Shaping a minibinder for cytidylate kinase

The binder covers a largely helical surface of cytidylate kinase from Actinoplanes toevensis, where exposed leucines lie beside a cluster of positively charged arginines. Our starting design, a 67-residue minibinder, meets this surface mainly with its first and second helices.

Target sequence: MTGPRTVVLNGDLGSGKTTVSVALAERLGVRRVSIGDLYRQMAAEHGMTALQFNLHAELDDKIDHHIDQLQHDIAASGEPLVVDSRLAWHFFRGAYKVHLVTDPLVAARRVLGRPGGPVEQYTSIEDACTQLAARSESERQRFLTRYGADKTRLQNYDLICDTTSASPADIVTRIIECAAAPACFLDPHRVRQTSSTESDGEIVVLHQNPHFFAVCGGLRLDAAVRAGETLIPVQLVNEAEKVP

Starting binder: ESEADRMLEFLEELLRRLRERFPNPQQAFFRLQDFNDDFGDDSGITITLNPDGSITITSPSITVTVP

The predicted pose of the binder on its target:
Amino acid sequence: MTGPRTVVLNGDLGSGKTTVSVALAERLGVRRVSIGDLYRQMAAEHGMTALQFNLHAELDDKIDHHIDQLQHDIAASGEPLVVDSRLAWHFFRGAYKVHLVTDPLVAARRVLGRPGGPVEQYTSIEDACTQLAARSESERQRFLTRYGADKTRLQNYDLICDTTSASPADIVTRIIECAAAPACFLDPHRVRQTSSTESDGEIVVLHQNPHFFAVCGGLRLDAAVRAGETLIPVQLVNEAEKVP
Amino acid sequence: ESEADRMLEFLEELLRRLRERFPNPQQAFFRLQDFNDDFGDDSGITITLNPDGSITITSPSITVTVP
Repeated sequence: MTGPRTVVLNGDLGSGKTTVSVALAERLGVRRVSIGDLYRQMAAEHGMTALQFNLHAELDDKIDHHIDQLQHDIAASGEPLVVDSRLAWHFFRGAYKVHLVTDPLVAARRVLGRPGGPVEQYTSIEDACTQLAARSESERQRFLTRYGADKTRLQNYDLICDTTSASPADIVTRIIECAAAPACFLDPHRVRQTSSTESDGEIVVLHQNPHFFAVCGGLRLDAAVRAGETLIPVQLVNEAEKVP
Repeated sequence: ESEADRMLEFLEELLRRLRERFPNPQQAFFRLQDFNDDFGDDSGITITLNPDGSITITSPSITVTVP
């Protein structure tokens, strides 16, 4: 019980994944591993720069095979880590699996607001949001084809945290406190309601990526919004039974 | 040559291979953006998908466009 458990994180561009993973690794006192670190490690082992290694790896498939094997070996080592890679949840089976979700417009603003961000590529924030969603879908299809892995299935993960408004410190605290059981924490402003959801009971939500819809608990949601909360516990409906 | 220029050369080579495999330039564009972002460095590289389907890669000193 005294040693930290390996934590793996994923999230789309603009989710704050890098900031959260750096802060988490510092808080836990463990090494952080990103996909860029894996490329650099492999290149160094072959006496090359990361760029030279990628040119010699020939094609995406061969690069993916090397990265897959390295992640498997690191997972088997038993070293407690914070792993920040797109598909770490697939390779680190015994790890605590954290998925970060973010309002698409907020994520788009974060991407465009980075130093040197791609502001000229898009005609509007809404255009950026649409194109980033298409990019994320392209990645999803690639992972489905190669690994049979669907990154949007929330059942993959132990903890889901919404980074729309919550601070990185709050997210890190939630990760550390919740490392025992499946949990989902959403920004209450992100949960869409209808009049049929007005109840005092537990907040139950339906996930239709990238959106969340309240099935019940709307009065509790309203109270959370008025209280200024940025993360609230919700219960997910089984997504697989809704759409074939 | 600079680190950004070397990165541009790598991305150009990767893009030419992706374009051979993907008739839709947007798929190649997304993959190229993902690869550039995976390194996590401020590369100084801008990648743009043009209306005609070509893709432009720009460093501070070099600009290359691939059909």

All structures and changes in binding here are computed, not measured in a laboratory. Each trial mutates the working design, the best binder so far, and only improvements carry forward.

Are F30D and F39M, both in the second helix, predicted to improve on the starting design?

Result: No, a step backward. Phe30 rests against target Ala134, Arg135 and Ser138, and Phe39 against target Tyr39, Ala50 and Asn54. The variant cannot be placed reliably, and either lost ring could be responsible.

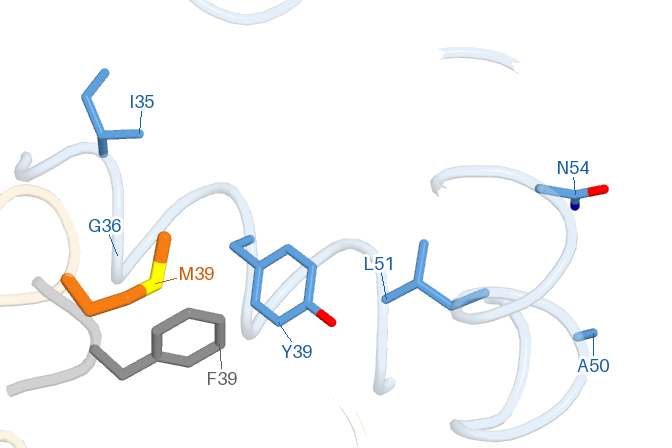
F39M near target Tyr39, Ala50 and Asn54, with the old side chain gray, the new one orange and target residues blue. In every panel, a dashed line is a polar contact in that particular model; only those that persist from model to model count as bonds in the text.

Which prediction fits F30L alone: beneficial, detrimental or neutral?

Result: Detrimental. The binding arrangement is again uncertain. Leucine is still hydrophobic, so the patch around target Arg135 may need a broad, flat ring.

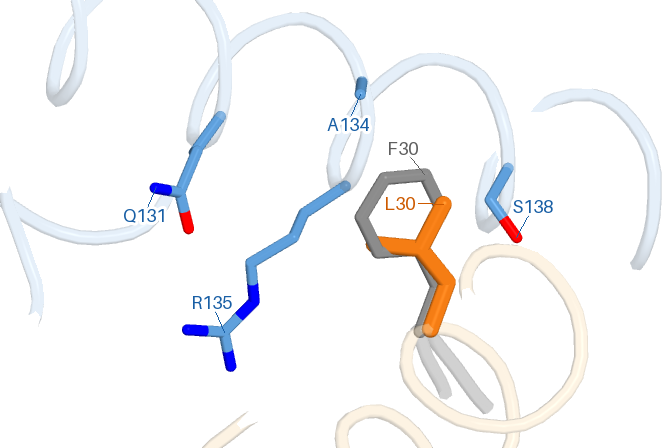
F30L beside target Ala134, Arg135 and Ser138.

Is F30M, with L49Q in the first strand, bad news for predicted binding?

Result: Yes, predicted binding suffers greatly. The original residues supply the ring against target Arg135 and a backbone hydrogen bond to target Gln121. Without a trustworthy structure, we cannot tell what replaces those contacts.

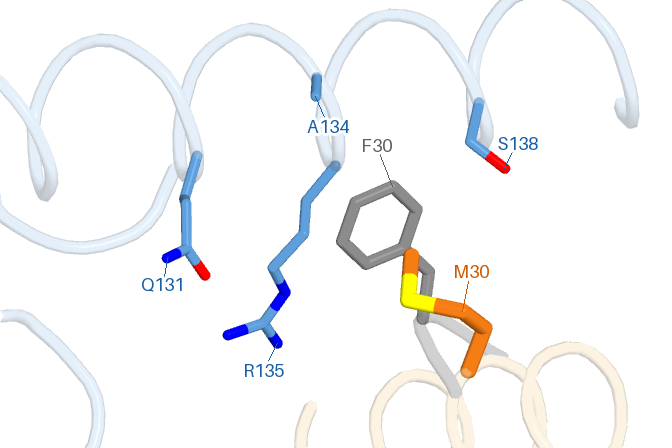
F30M beside target Ala134, Arg135 and Ser138.

Is the modelled complex favoured or disfavoured by F10W in the first helix and F29Q in the second?

Result: Strongly disfavoured. Phe10 lies against target Leu51, Asn54 and Leu55, and Phe29 against target Gln121. Added bulk or lost aromatic packing might be the cause, but the variant's placement is unresolved.

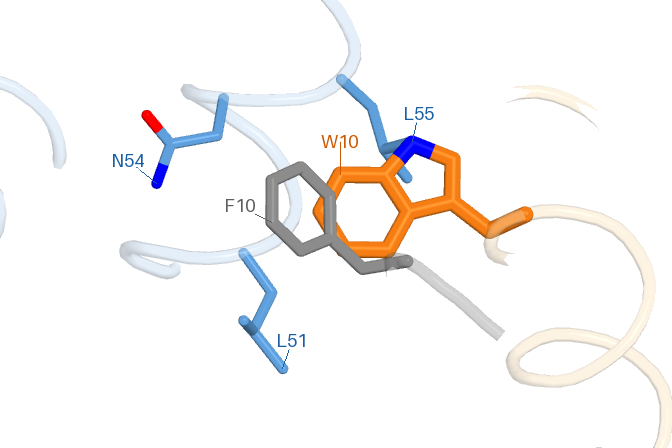
F10W laid onto the earlier pose, near target Leu51, Asn54 and Leu55.

Would you expect L18F, in the first helix, to improve on the working design?

Result: Yes, a large predicted improvement, and it carries forward. Leu18 has no consistent partner, whereas Phe18 reaches target Leu55 and Glu58. The binder shifts: Phe10 trades target Leu51 and Leu55 for Met48, Met7 leaves target Leu51 for a backbone hydrogen bond to Gln52, and Leu11 takes up target Leu51. The gain may owe as much to this repositioning as to the ring itself.

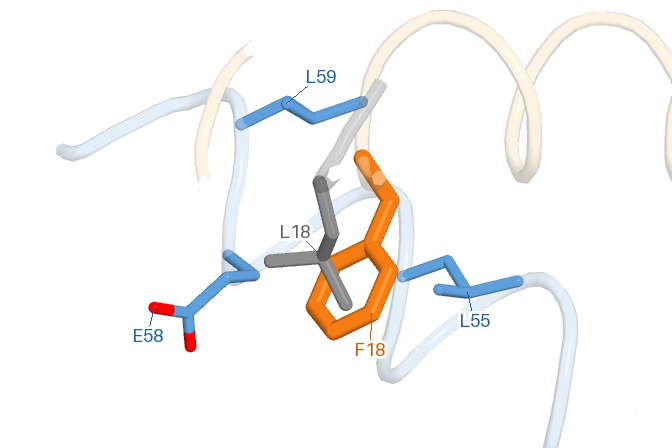
L18F near target Leu55, Glu58 and Leu59, with the old binder laid onto the new pose.

How would you label R21Q, in the first helix, with F39W: beneficial, detrimental or neutral?

Result: Detrimental, by prediction. Gln21 keeps the hydrogen bond to the backbone of target Glu58, and Trp39 extends to target Ala43 and Phe53. However, the first helix loses contacts with target Met48 and Gln52, which may outweigh the new packing.

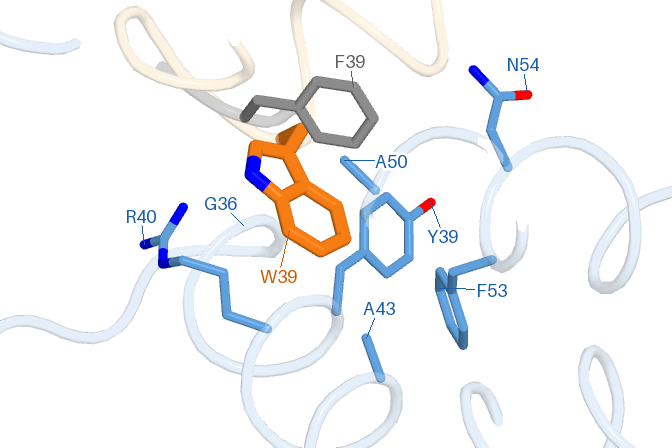
F39W among target Tyr39, Arg40, Ala43, Ala50 and Phe53.

Do R21V and the second helix's R31K spell trouble?

Result: Yes, predicted binding suffers. Lys31 preserves arginine's salt bridge to target Glu58. Val21 touches target Leu59 but gives up the hydrogen bond to the Glu58 backbone, a possible cost that this pair does not isolate.

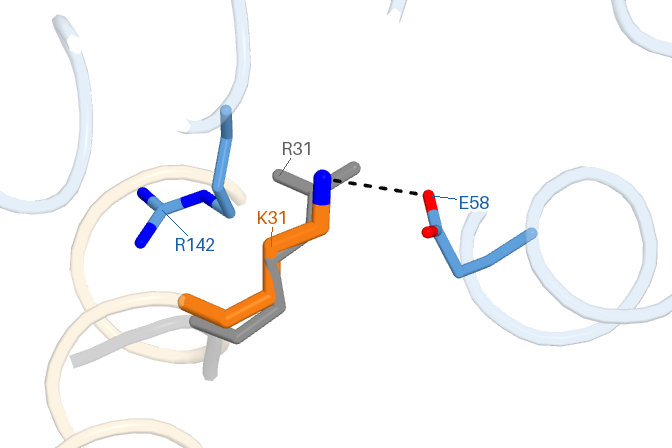
R31K beside target Glu58 and Arg142.

Do Q33L and D34T, in the second helix, favour or disfavour the computed complex?

Result: They strongly disfavour it. Gln33 lies against target Arg135, and Asp34 forms salt bridges with target Arg135 and Arg142. Less polar replacements probably suit this charged patch poorly, though no dependable structure emerges to show it.

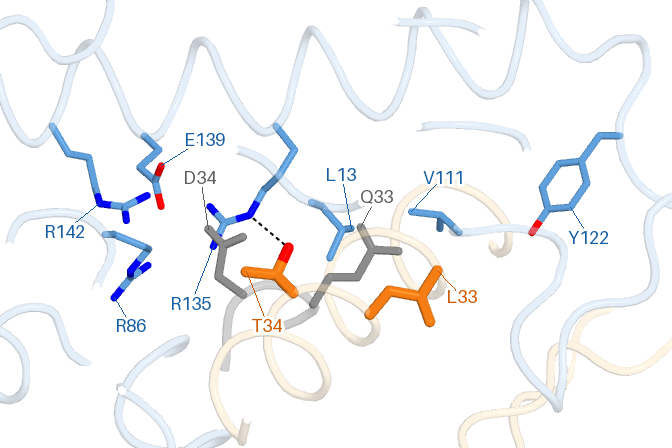
Q33L and D34T near target Arg86, Arg135 and Arg142.

Is L11H, in the first helix, with R31E a predicted improvement?

Result: No, a large step backward, leaving the binder's position in doubt. Leu11 covers target Leu51 and Gln52, while Arg31 pairs with target Glu58. Histidine may be too polar for the former site, and glutamate could repel Glu58.

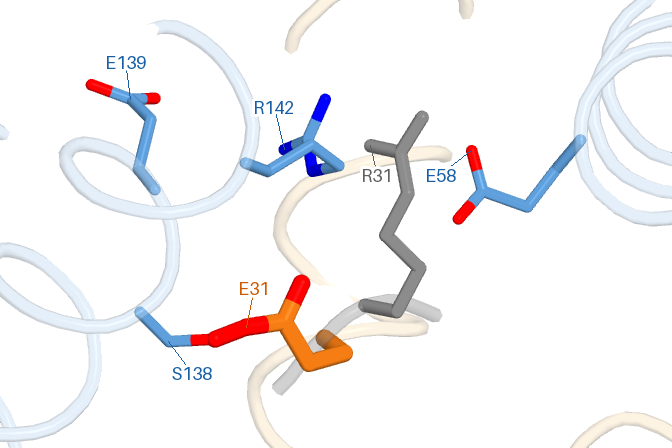
R31E near target Glu58, Glu139 and Arg142.

Beneficial, detrimental or neutral: what is predicted for L14G, in the first helix, with Q33H?

Result: Severely detrimental. Leu14 nestles against target Gln52, Leu55 and His56. Glycine removes that side chain and tends to loosen helices, but histidine may also disturb the contact with target Arg135. The variant's structure is too uncertain to decide.

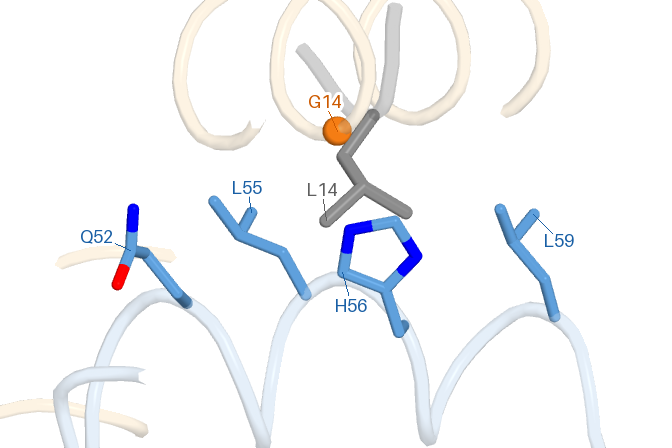
L14G beside target Gln52, Leu55 and His56.

Frankly, is L15Y in the first helix bad news?

Result: Yes, modelled binding falls sharply. Leu15 touches target Leu55, whereas tyrosine finds no lasting contact. The binder shifts and loses contacts with target Met48 and Gln52, suggesting that the larger, more polar side chain fits poorly.

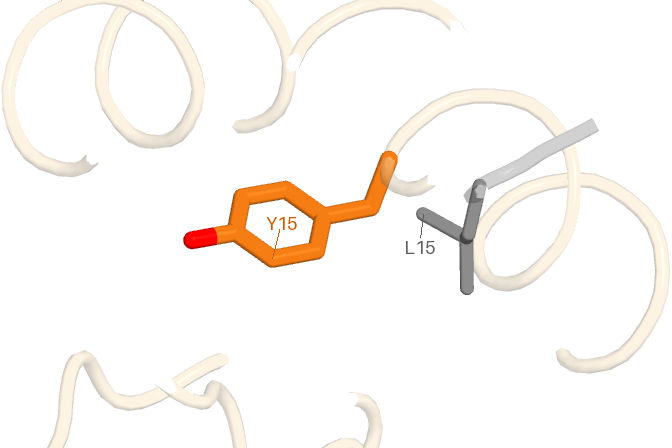
L15Y with the old binder laid onto the new pose and no target residue close enough to draw.

Is complex formation favoured or disfavoured by L32S, in the second helix, with L49I?

Result: Heavily disfavoured in the prediction, with no reliable placement. Leu32 only grazes target Leu51 and Leu55, as Leu49 does target Gln121. Such faint contacts do not explain the loss.

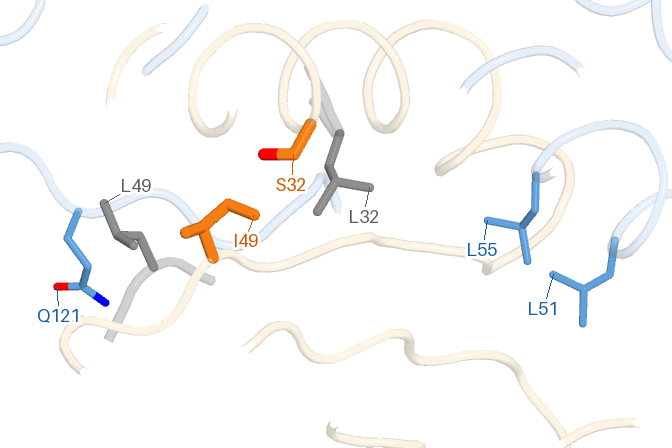
L32S and L49I with target Leu51, Leu55 and Gln121.

Should we expect F22Y, in the loop after the first helix, and M replacing F in the second helix, F35M, to improve on the working design?

Result: Yes, a predicted improvement, and both are kept. Tyr22 retains the ring's contact with target Glu58 and adds a hydrogen bond to it. Met35 covers target Asn54, Leu55 and Glu58 as phenylalanine does. The new hydroxyl is a plausible contributor, but neither mutation is tested alone.

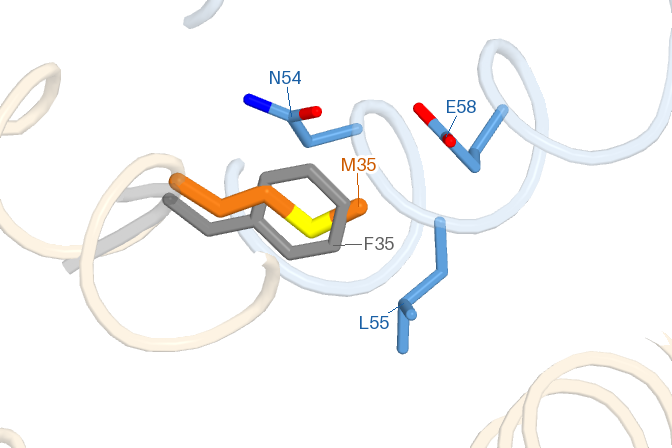
F35M beside target Asn54, Leu55 and Glu58.

Which label suits F10E with F39L: beneficial, detrimental or neutral?

Result: Beneficial, as computed, and both carry forward. Phe10 contacts target Met48 and Gln52, while Glu10 merely brushes Gln52. Leu39 keeps target Ala50 and the backbone hydrogen bond to target Arg40 but releases Leu51 and Asn54. This thinner packing leaves the gain unexplained.

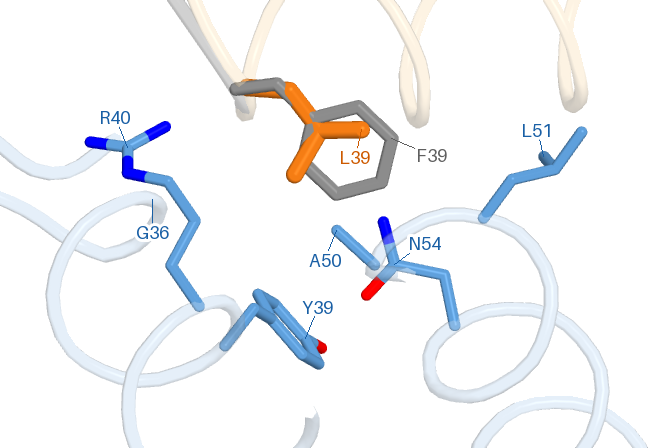
F39L near target Tyr39, Arg40 and Ala50.

Is F30L bad news in this working design?

Result: Yes, predicted binding suffers. Leucine keeps the ring's contact with target Arg135 but misses Ala134 and Ser138. Hydrogen bonds from binder Gln27 to target Ser138 and binder Gln33 to target Arg135 also disappear, suggesting that the ring helps seat its neighbours.

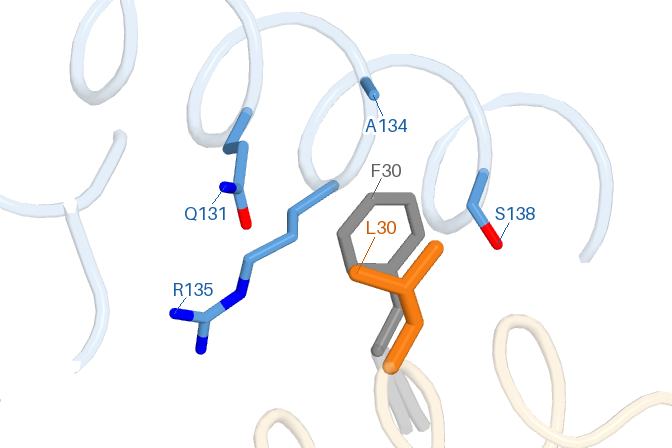
F30L with target Gln131, Ala134, Arg135 and Ser138.

Do R17Q in the first helix and I47V in the first strand favour or disfavour the complex?

Result: Neither; predicted binding is about the same, and the working design stands. Gln17 touches target Leu59 as arginine does, so that contact seems not to need a charge. Position 47 goes from a glancing contact to a backbone hydrogen bond with target Gln121, without net benefit.

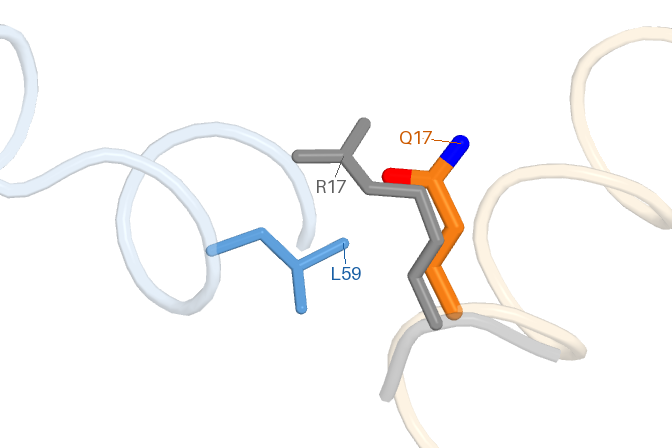
R17Q beside target Leu59.

Are R21K and R31W predicted to be an improvement?

Result: Yes, and both join the working design. Lys21 keeps the hydrogen bond to the backbone of target Glu58, adding a salt bridge and packing against Glu58 and Leu59. Trp31 exchanges arginine's salt bridge with Glu58 for a hydrogen bond and spreads onto target Asn54 and Leu55, while binder Met35 withdraws from target Leu55 and Glu58. Removing a positive charge beside target Arg142 may also help.

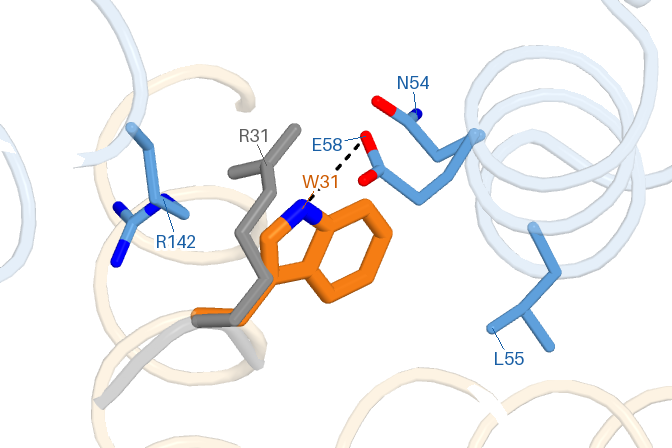
R31W among target Asn54, Leu55, Glu58 and Arg142.

Would you call F18L with D34N beneficial, detrimental or neutral?

Result: Roughly neutral in the prediction, so neither is kept. Leu18 now reaches target Leu55 as the ring does. Asn34 loses the salt bridges to target Arg86, Arg135 and Arg142, but hydrogen-bonds to Arg135 and keeps the backbone bond to Arg86. Neither ring nor charge seems essential here, although opposing effects could cancel.

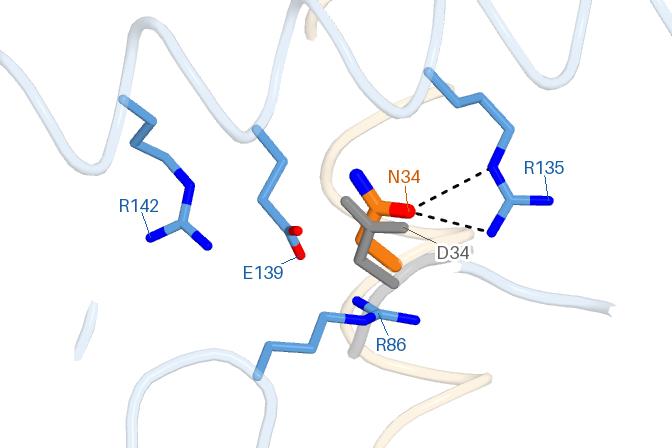
D34N among target Arg86, Arg135, Glu139 and Arg142.

The best design overall carries F10E, L18F, R21K, F22Y, R31W, F35M and F39L. It has a confidently modelled interface and is predicted to bind far better than the start.

Final binder: ESEADRMLEELEELLRRFREKYPNPQQAFFWLQDMNDDLGDDSGITITLNPDGSITITSPSITVTVP

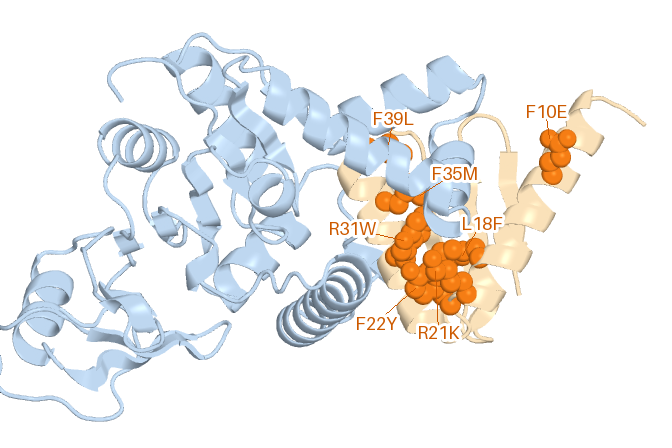
The whole final complex, with the target pale blue, the binder pale orange and side chains that differ from the start as orange spheres.

What, then, does this target want? Along its Leu51 and Leu55, the predictions favour a hydrophobic binder face built from Leu11, Leu14, Leu15 and Phe18. Phe18 alone brings a large predicted gain, though leucine serves later alongside D34N. Around target Glu58, they favour side chains that both pack and donate hydrogen bonds: Lys21, Tyr22 and Trp31, each introduced within a pair. The aliphatic Met35 and Leu39 suffice nearby.

On the arginine-rich side, the clearest preference is for the ring of binder Phe30. Binder Asp34, Asp37, Asp38 and Asp41 complement the target's arginines, although hydrogen bonding may be enough at position 34.

The predictions argue directly against leucine at binder position 30 and tyrosine at 15. More tentatively, since the evidence comes from paired mutations, they discourage glycine at 14, polar replacements at 11 and 32, reduced polarity at 33 and 34, and a negative charge at 31 facing target Glu58.